# Editing a nanobody against a polymerase nucleotidyl transferase domain-containing protein

The target is a polymerase nucleotidyl transferase domain-containing protein from Pseudomonadota: MKRLPIDQETLKNLCQKYRIRRLALFGSVLKGTENLDSDIDLIVEFYQDTQPTLFDLVMMEEAFSKLMKRPVDLRTPAELSRYFRKQVLEEAEVQYESA

The starting nanobody, numbered sequentially along its chain: QVQLVESGGGSVQAGGSLRLSCAASGNVPSIFLVGWFRQAPGKEREGVAALYIDDGQTYYADSVKGRFTVSLDNAKNTVYLQMNSLKPEDTALYYCAAKAPRPGYPPDDGPSRLYWGQGTQVTVSA

Folding the sequences together gives this model.
Amino acid sequence: MKRLPIDQETLKNLCQKYRIRRLALFGSVLKGTENLDSDIDLIVEFYQDTQPTLFDLVMMEEAFSKLMKRPVDLRTPAELSRYFRKQVLEEAEVQYESA
Amino acid sequence: QVQLVESGGGSVQAGGSLRLSCAASGNVPSIFLVGWFRQAPGKEREGVAALYIDDGQTYYADSVKGRFTVSLDNAKNTVYLQMNSLKPEDTALYYCAAKAPRPGYPPDDGPSRLYWGQGTQVTVSA
């Protein structure tokens, strides 16, 4: 199981700051096909009352990238193709989830 | 891979205008989203304007709507930010940003990568 390169308290605080309900790893890092400079691919889900803007998502992506010291691709489930979405969500590995 | 170089920053009096330019090079045809962000001293970087390449849809921060216009010149691979009716509150380091599919992945379904320029300073005097 792959863990994000970030301590768990920092991850928790950042997810709480952004009102993230669930954060999951997918893509090449999860499947073990990455090289040393591979991006970290994350699926993010927010609480229902949270509607981040395009700009908010870009800045969150940058914040995670800085803390993890690797480029991050941060996506909501809606940003996945409907033909790919089910497979990605089934194969993704949860890294943070609120109660 | 994508490289972005901003230009056009400078000093201007309140009420004035500036046009920022962002020249893109590298894998430019794969870029699907371009935009401008800014960071004032002591503040977090914030979004200003963005444009989706395929349908031309634009987005603006509420603080700049009606004053700023983002546009694209495909022939020059250059994104512009026209800034009119400038206010001292617009003083910031302005960054160009672009998103493109990560190399080796399908453009529609694959992961993307975010690229930043180094920034250009805009200073608006009262």
């Amino acid at each position: 199981m792959k863990r994000l390169p970030i301590d768990q308290e920092t991850l928790k605080n950042l997810c709480q700051k952004y009102r993230i309900r669930r954060l999951a790893l997918f893509g090449s890092v999860l499947k073990g096909t990455e090289n040393l400079d591979s991006d970290i691919d994350l699926i993010v889900e927010f609480y229902q009352d949270t509607q981040p803007t395009l700009f908010d998502l870009v800045m969150m992506e940058e914040a995670f990238s800085k803390l993890m010291k690797r480029p991050v691709d941060l996506r909501t489930p809606a940003e996945l193709s409907r033909y790919f979405r089910k497979q990605v969500l089934e194969e993704a590995e949860v890294q943070y989830e609120s109660a | 891979q994508v490289q972005l170089v901003e230009s056009g920053g400078g000093s201007v009096q309140a009420g004035g205008s500036l046009r920022l330019s962002c020249a893109a090079s590298g894998n430019v045809p794969s870029i699907f989203l371009v935009g401008w962000f800014r960071q004032a001293p002591g503040k977090e970087r914030e979004g200003v304007a963005a444009l989706y390449i395929d349908d031309g849809q634009t987005y603006y921060a509420d603080s700049v709507k009606g004053r700023f216009t983002v546009s694209l010149d495909n022939a020059k691979n250059t994104v512009y930010l026209q800034m009119n009716s400038l206010k001292p509150e617009d003083t910031a380091l302005y960054y160009c940003a672009a998103k493109a599919p990560r190399p080796g992945y399908p453009p529609d379904d694959g992961p993307s990568r975010l690229y930043w320029g180094q920034g250009t300073q805009v200073t608006v005097s009262a």

Every structure and effect here is a computed prediction, with no binding measured.

1. What happens with alanine in place of the binder's Lys99 and lysine in place of Arg113, both in CDR3? Predicted affinity is far lower, and the starting design remains the baseline. Lys99 forms a salt bridge with target Glu61, and Arg113 another with target Asp39. Alanine cannot pair with an acid, which may contribute, but the variant cannot be placed reliably on the target.

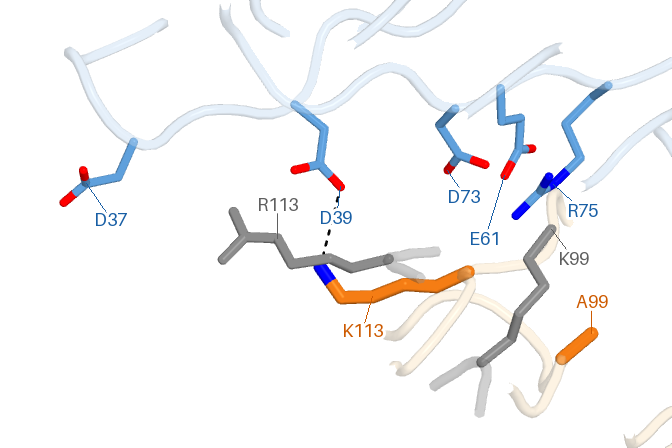
Lys99 to alanine and Arg113 to lysine, with old side chains gray, new ones orange, and target residues including Asp39 and Glu61 blue. These views use one predicted model apiece and draw its polar contacts as dashes; the text counts only contacts that most of the models share.

2. What if lysine in place of Arg113 comes with aspartate in place of Tyr52, in CDR2? The design underperforms in silico. Lysine keeps the charge but only grazes target Asp39, and position 52 loses its faint touch on target Leu54. Binder Asp109 gains contacts with target Ser81 and Phe84, apparently too little to compensate.

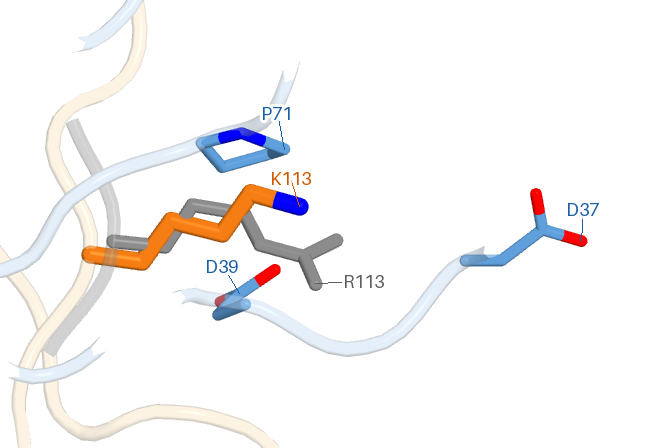
Arg113 to lysine, with target Asp37, Asp39 and Pro71.

3. How does CDR3 take leucine in place of Asp109 and valine in place of Leu114? The modelled interaction gets much weaker. In the baseline, Asp109 brushes target Arg75, Ser81 and Phe84, while Leu114 rests against target Val58. The shorter valine might loosen that hydrophobic contact, though no dependable complex emerges to show it.

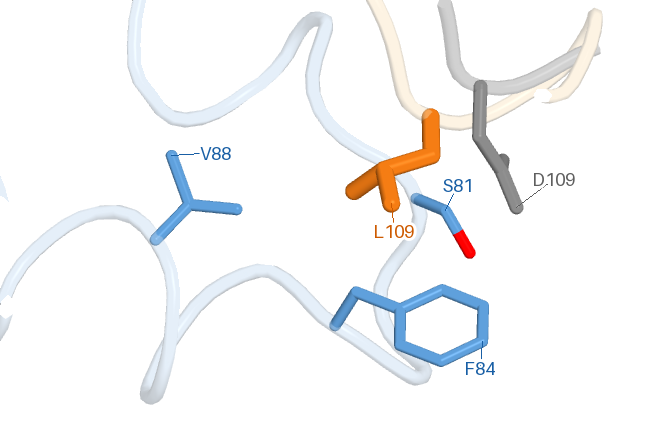
Asp109 to leucine, with target Ser81, Phe84 and Val88.

4. What about lysine in place of Tyr105 and glycine in place of Ser112? The pair is predicted to impair binding. Neither residue at 105 holds the target steadily, but the backbone hydrogen bond from 112 to target Asp73 fades, and binder Tyr59 leaves target Leu54. These losses may outweigh a new salt bridge from binder Arg102 to Asp73.

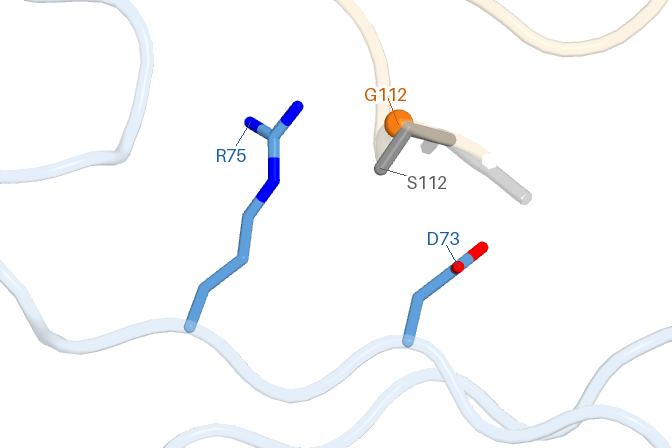
Ser112 to glycine, with target Asp73 and Arg75.

5. Where do proline in place of Asp109 and leucine in place of Arg113 lead? Predicted affinity is lower. Pro109 lies against target Phe84 and makes a backbone hydrogen bond to target Arg75. Uncharged Leu113, however, gives up the salt bridge to target Asp39, plausibly the greater cost.

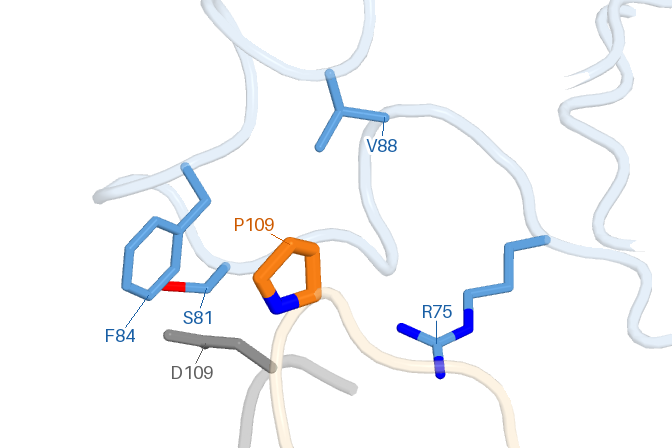
Asp109 to proline, with target Arg75, Ser81 and Phe84.

6. What follows from glutamate in place of Gln57, in CDR2, and arginine in place of Pro111, in CDR3? This design outperforms the baseline in silico, and both edits carry forward. Position 57 has no lasting contact either way. Pro111 sits against target Asp41 and Asp73, whereas arginine reaches target Phe26 and pairs its charge with Asp41. Binder Arg102 also gains a salt bridge to Asp73, so better charge matching may contribute.

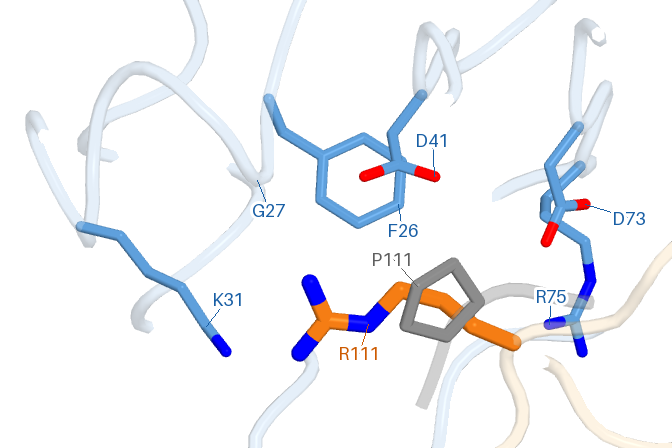
Pro111 to arginine, with target Phe26, Asp41 and Asp73.

7. How do valine in place of Tyr52 and histidine in place of Gly110 fare? The modelled interaction gets weaker. Histidine keeps glycine's backbone hydrogen bond to target Arg75, while valine loses the light contact with target Leu54, and binder Tyr59 picks up target Phe55. Such small changes do not clearly explain the result.

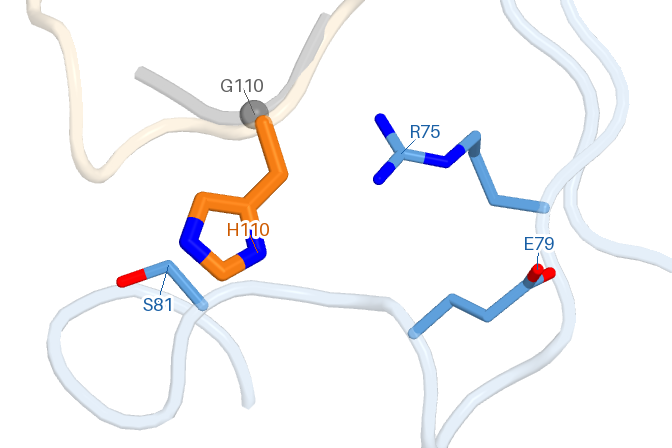
Gly110 to histidine, with target Arg75, Glu79 and Ser81.

8. What would you expect from asparagine in place of Asp55 and alanine in place of Arg111? Predicted affinity is higher, and this becomes the baseline. Alanine surrenders the contacts with target Phe26 and Asp41, while binder Asp109 gains a backbone hydrogen bond to target Arg75. Position 55, in CDR2, sheds a negative charge without engaging the target. The cause is unclear, but the salt bridge from 111 appears dispensable.

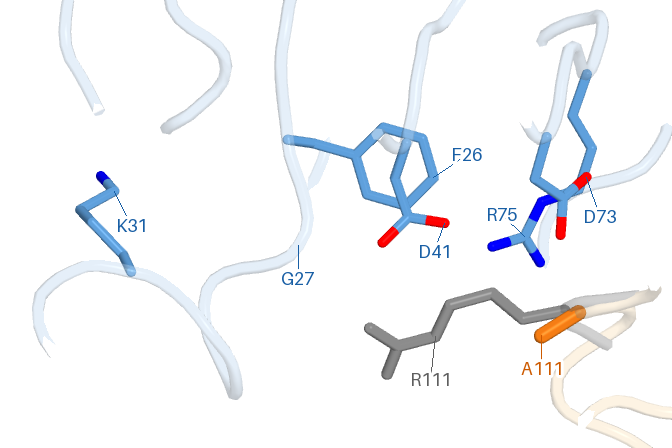
Arg111 to alanine, with target Phe26, Asp41, Asp73 and Arg75.

9. And leucine in place of Ala111, with tyrosine in place of Arg113? The design underperforms badly in silico, with no trustworthy bound arrangement. Ala111 only skims target Asp73 and Arg75, while Arg113 pairs with target Asp39. Greasy bulk among charged groups, the missing positive charge, or both could be responsible.

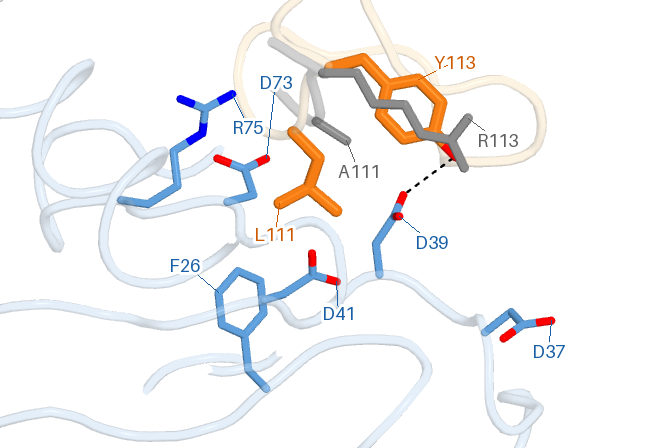
Ala111 to leucine and Arg113 to tyrosine, with target Asp39, Asp41, Asp73 and Arg75.

10. What comes of serine in place of Tyr52 and tyrosine in place of Ser112? They are predicted to impair binding severely. Tyr52 by now rests against target Leu54, a hydrophobic contact that little serine does not keep. Tyr112 retains the backbone hydrogen bond to target Asp73, but binder Asp109 loses its bond to target Arg75, so either edit may be costly.

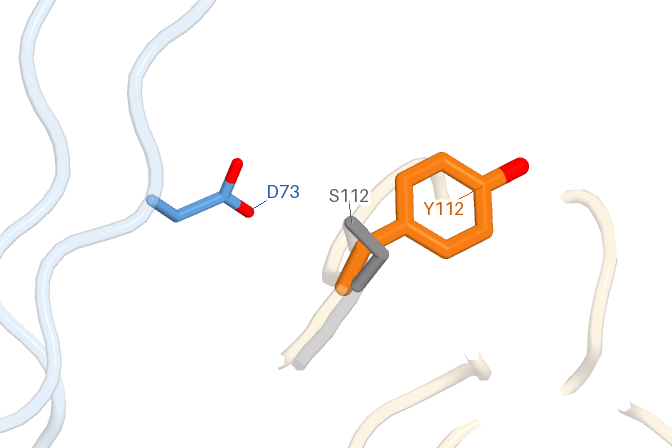
Ser112 to tyrosine, with target Asp73.

11. How does the binder respond to arginine in place of Tyr59 and glutamate in place of Asp109? Predicted affinity is about the same, and the baseline stays. Position 59, in CDR2, trades target Leu54 for neighbouring Phe55. Glu109 preserves both the charge and the backbone hydrogen bond to target Arg75, consistent with an even exchange.

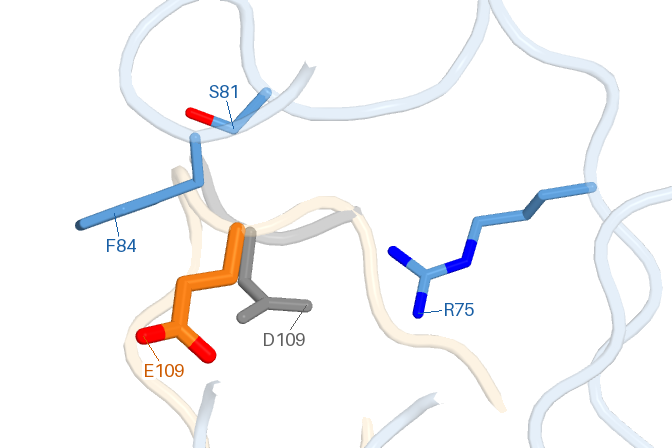
Asp109 to glutamate, with target Arg75, Ser81 and Phe84.

12. What if arginine in place of Tyr59 is paired with lysine in place of Leu33, in CDR1? The modelled interaction gets weaker. Arg59 again moves to target Phe55, and Lys33 still meets target Leu54. Since the previous round tolerates Arg59, suspicion falls on putting lysine's charge beside a hydrophobic residue.

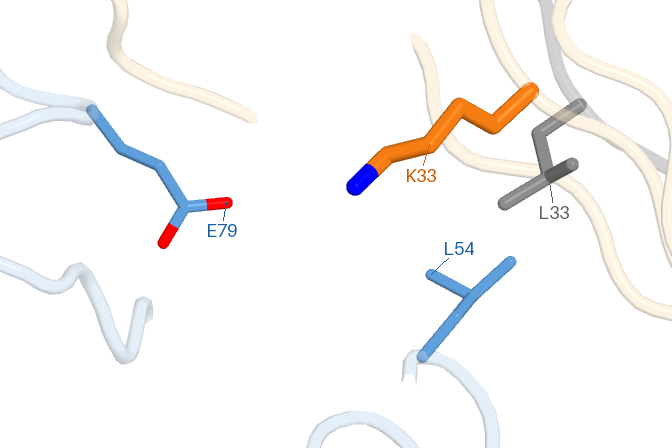
Leu33 to lysine, with target Leu54 and Glu79.

13. What do tyrosine in place of Pro101 and glutamine in place of Gly110 do? They are predicted to improve binding, and both join the baseline. Gly110 hardly meets target Asp73 and Arg75, whereas Gln110 lies against target Glu79, their backbones hydrogen bonded. Binder Arg102 gains a salt bridge to target Asp37 and binder Pro106 settles on target Ser81 and Phe84, though binder Asp109 loses its backbone bond to Arg75. Position 101 makes no steady contact before or after, but replacing a proline and a glycine may reshape the loop.

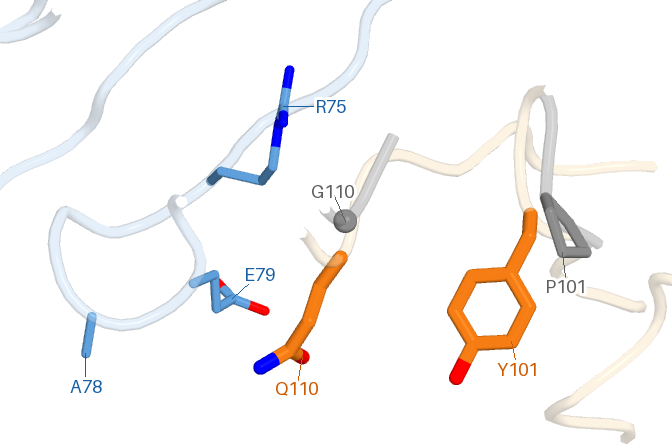
Gly110 to glutamine and Pro101 to tyrosine, with target Arg75, Ala78 and Glu79.

14. What is the effect of leucine in place of Arg102 and histidine in place of Ser112? Predicted affinity is much lower. Arg102, although near the target's positive Lys31 and Arg75, forms salt bridges with its Asp37, Asp39, Asp41 and Asp73. Leucine merely grazes Asp39. His112 keeps the backbone bond to Asp73 and adds packing, but binder Pro106 and Asp108 lose contacts with target Ser81. Removing the acidic cluster's partner is the likeliest cause.

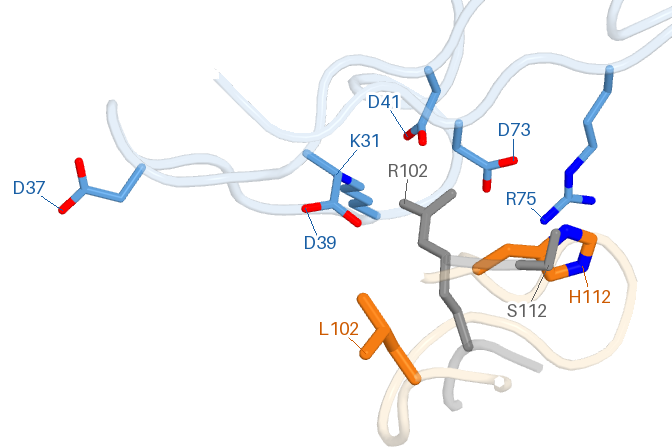
Arg102 to leucine and Ser112 to histidine, with target Asp37, Asp39, Asp41 and Asp73.

15. And if leucine in place of Arg102 comes with tyrosine in place of Gln110? The design again underperforms heavily in silico. The salt bridges from 102 vanish, the binder shifts, and position 110 exchanges target Glu79 for a backbone bond to target Arg75. Two large drops sharing Leu102 point to the arginine, though neither round isolates it.

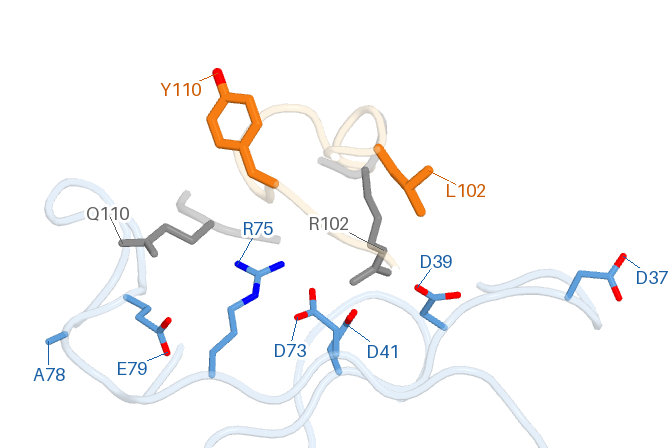
Arg102 to leucine and Gln110 to tyrosine, with target Asp39, Arg75 and Glu79.

16. How about leucine in place of Pro106 and methionine in place of Asp108? The modelled interaction gets weaker. Position 106 leaves target Ser81 and Phe84 and just brushes target Lys31. Asp108 hydrogen bonds to target Ser81 and the backbone of target Arg82, whose charge it also pairs with. Methionine instead leans on target Phe84 and Gln87, probably a poor return for those polar links.

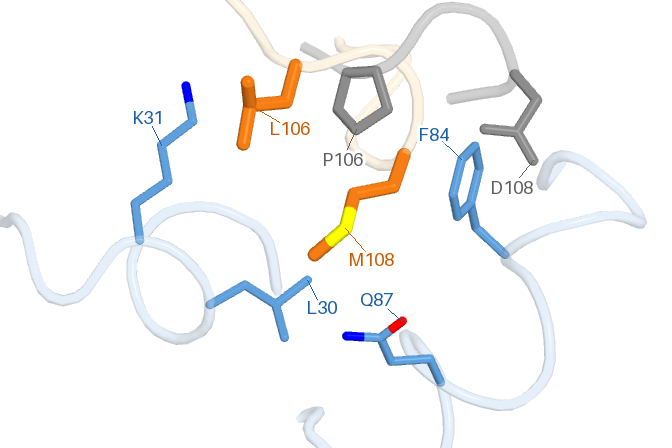
Asp108 to methionine and Pro106 to leucine, the old binder overlaid on the new pose, with target Lys31, Phe84 and Gln87.

17. What results from phenylalanine in place of Tyr52 and arginine in place of Ala111? Predicted affinity is essentially unchanged, and neither edit is kept. Phenylalanine still covers target Leu54, suggesting that the ring matters more than the hydroxyl. Arg111 regains target Phe26 and Asp41 but sits near target Arg75, where repulsion may offset the salt bridge.

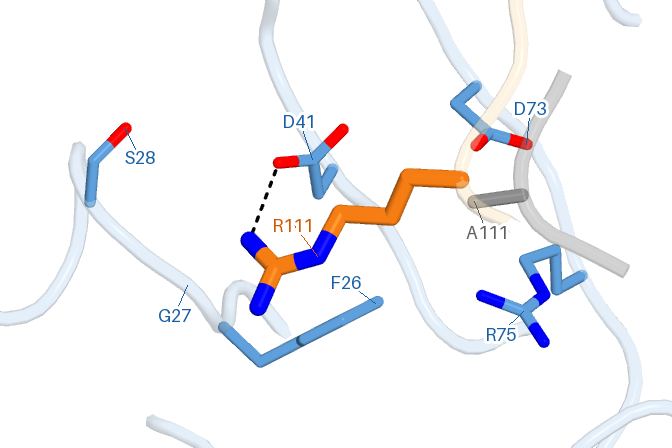
Ala111 to arginine, with target Phe26, Asp41 and Arg75.

18. What should we expect of arginine in place of Lys99 and histidine in place of Ala111? They are predicted to impair binding greatly. Arg99 keeps the salt bridge to target Glu61 and adds one to target Asp73, and His111 hydrogen bonds to target Asp41. Yet binder Tyr52 and Tyr59 both come off target Leu54, so the larger residues may gain locally while disturbing CDR2.

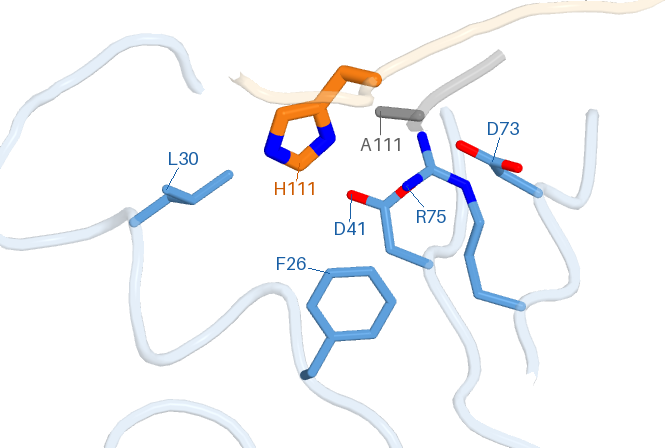
Ala111 to histidine, with target Phe26, Asp41 and Asp73.

19. How do threonine in place of Gly104 and glycine in place of Ser112 compare with the baseline? They perform about equally in silico and are not adopted. Position 104 loses faint contacts with target Lys31 and Thr33, while gains and losses elsewhere in CDR3 appear to balance. Unlike in round 4, Gly112 keeps the backbone bond to target Asp73, which needs no side chain.

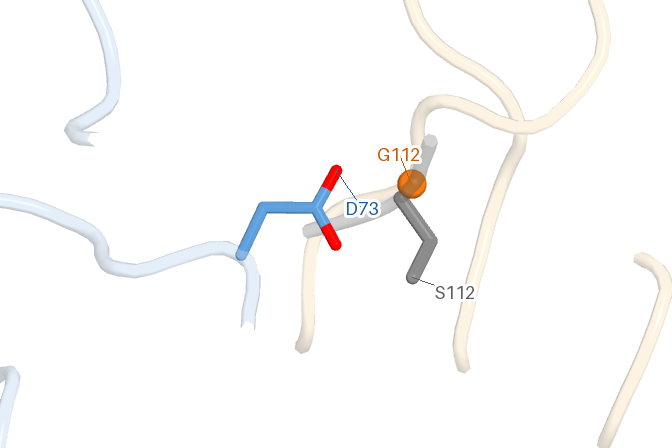
Ser112 to glycine, with target Asp73.

The best design comes from round 13, carries Asn55, Glu57, Tyr101, Gln110 and Ala111, and far outperforms the start in silico: QVQLVESGGGSVQAGGSLRLSCAASGNVPSIFLVGWFRQAPGKEREGVAALYIDNGETYYADSVKGRFTVSLDNAKNTVYLQMNSLKPEDTALYYCAAKAYRPGYPPDDQASRLYWGQGTQVTVSA

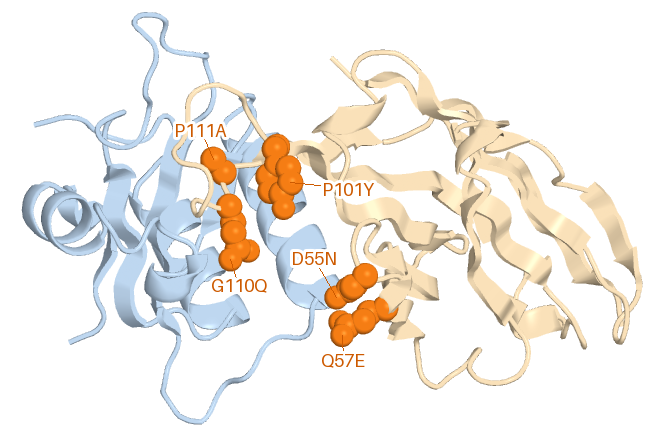
The whole final complex, target pale blue and binder pale orange, with side chains that differ from the start as orange spheres.

What, then, does this target want? The predictions favor hydrophobic cover for its Leu54, Phe55, Val58 and Met59, supplied by binder Leu33, Phe37, Ala50, Tyr59, Leu114, Trp116 and an aromatic ring at 52. They favor positive partners for its acids: binder Arg102 for the aspartate cluster, Arg113 for Asp39 and Lys99 for Glu61. Along the target's stretch from Arg75 to Phe84, they favor binder Pro106, acidic residues at 108 and 109, and Gln110. Small residues suffice at binder positions 111 and 112.

Because the edits come in pairs, the cautions are inferences. The predictions argue against replacing the binder's Arg102 or Arg113, shrinking its ring at 52, placing a charge at 33 or adding bulk at 112. They also disfavor extra polar contacts won at the expense of packing on target Leu54.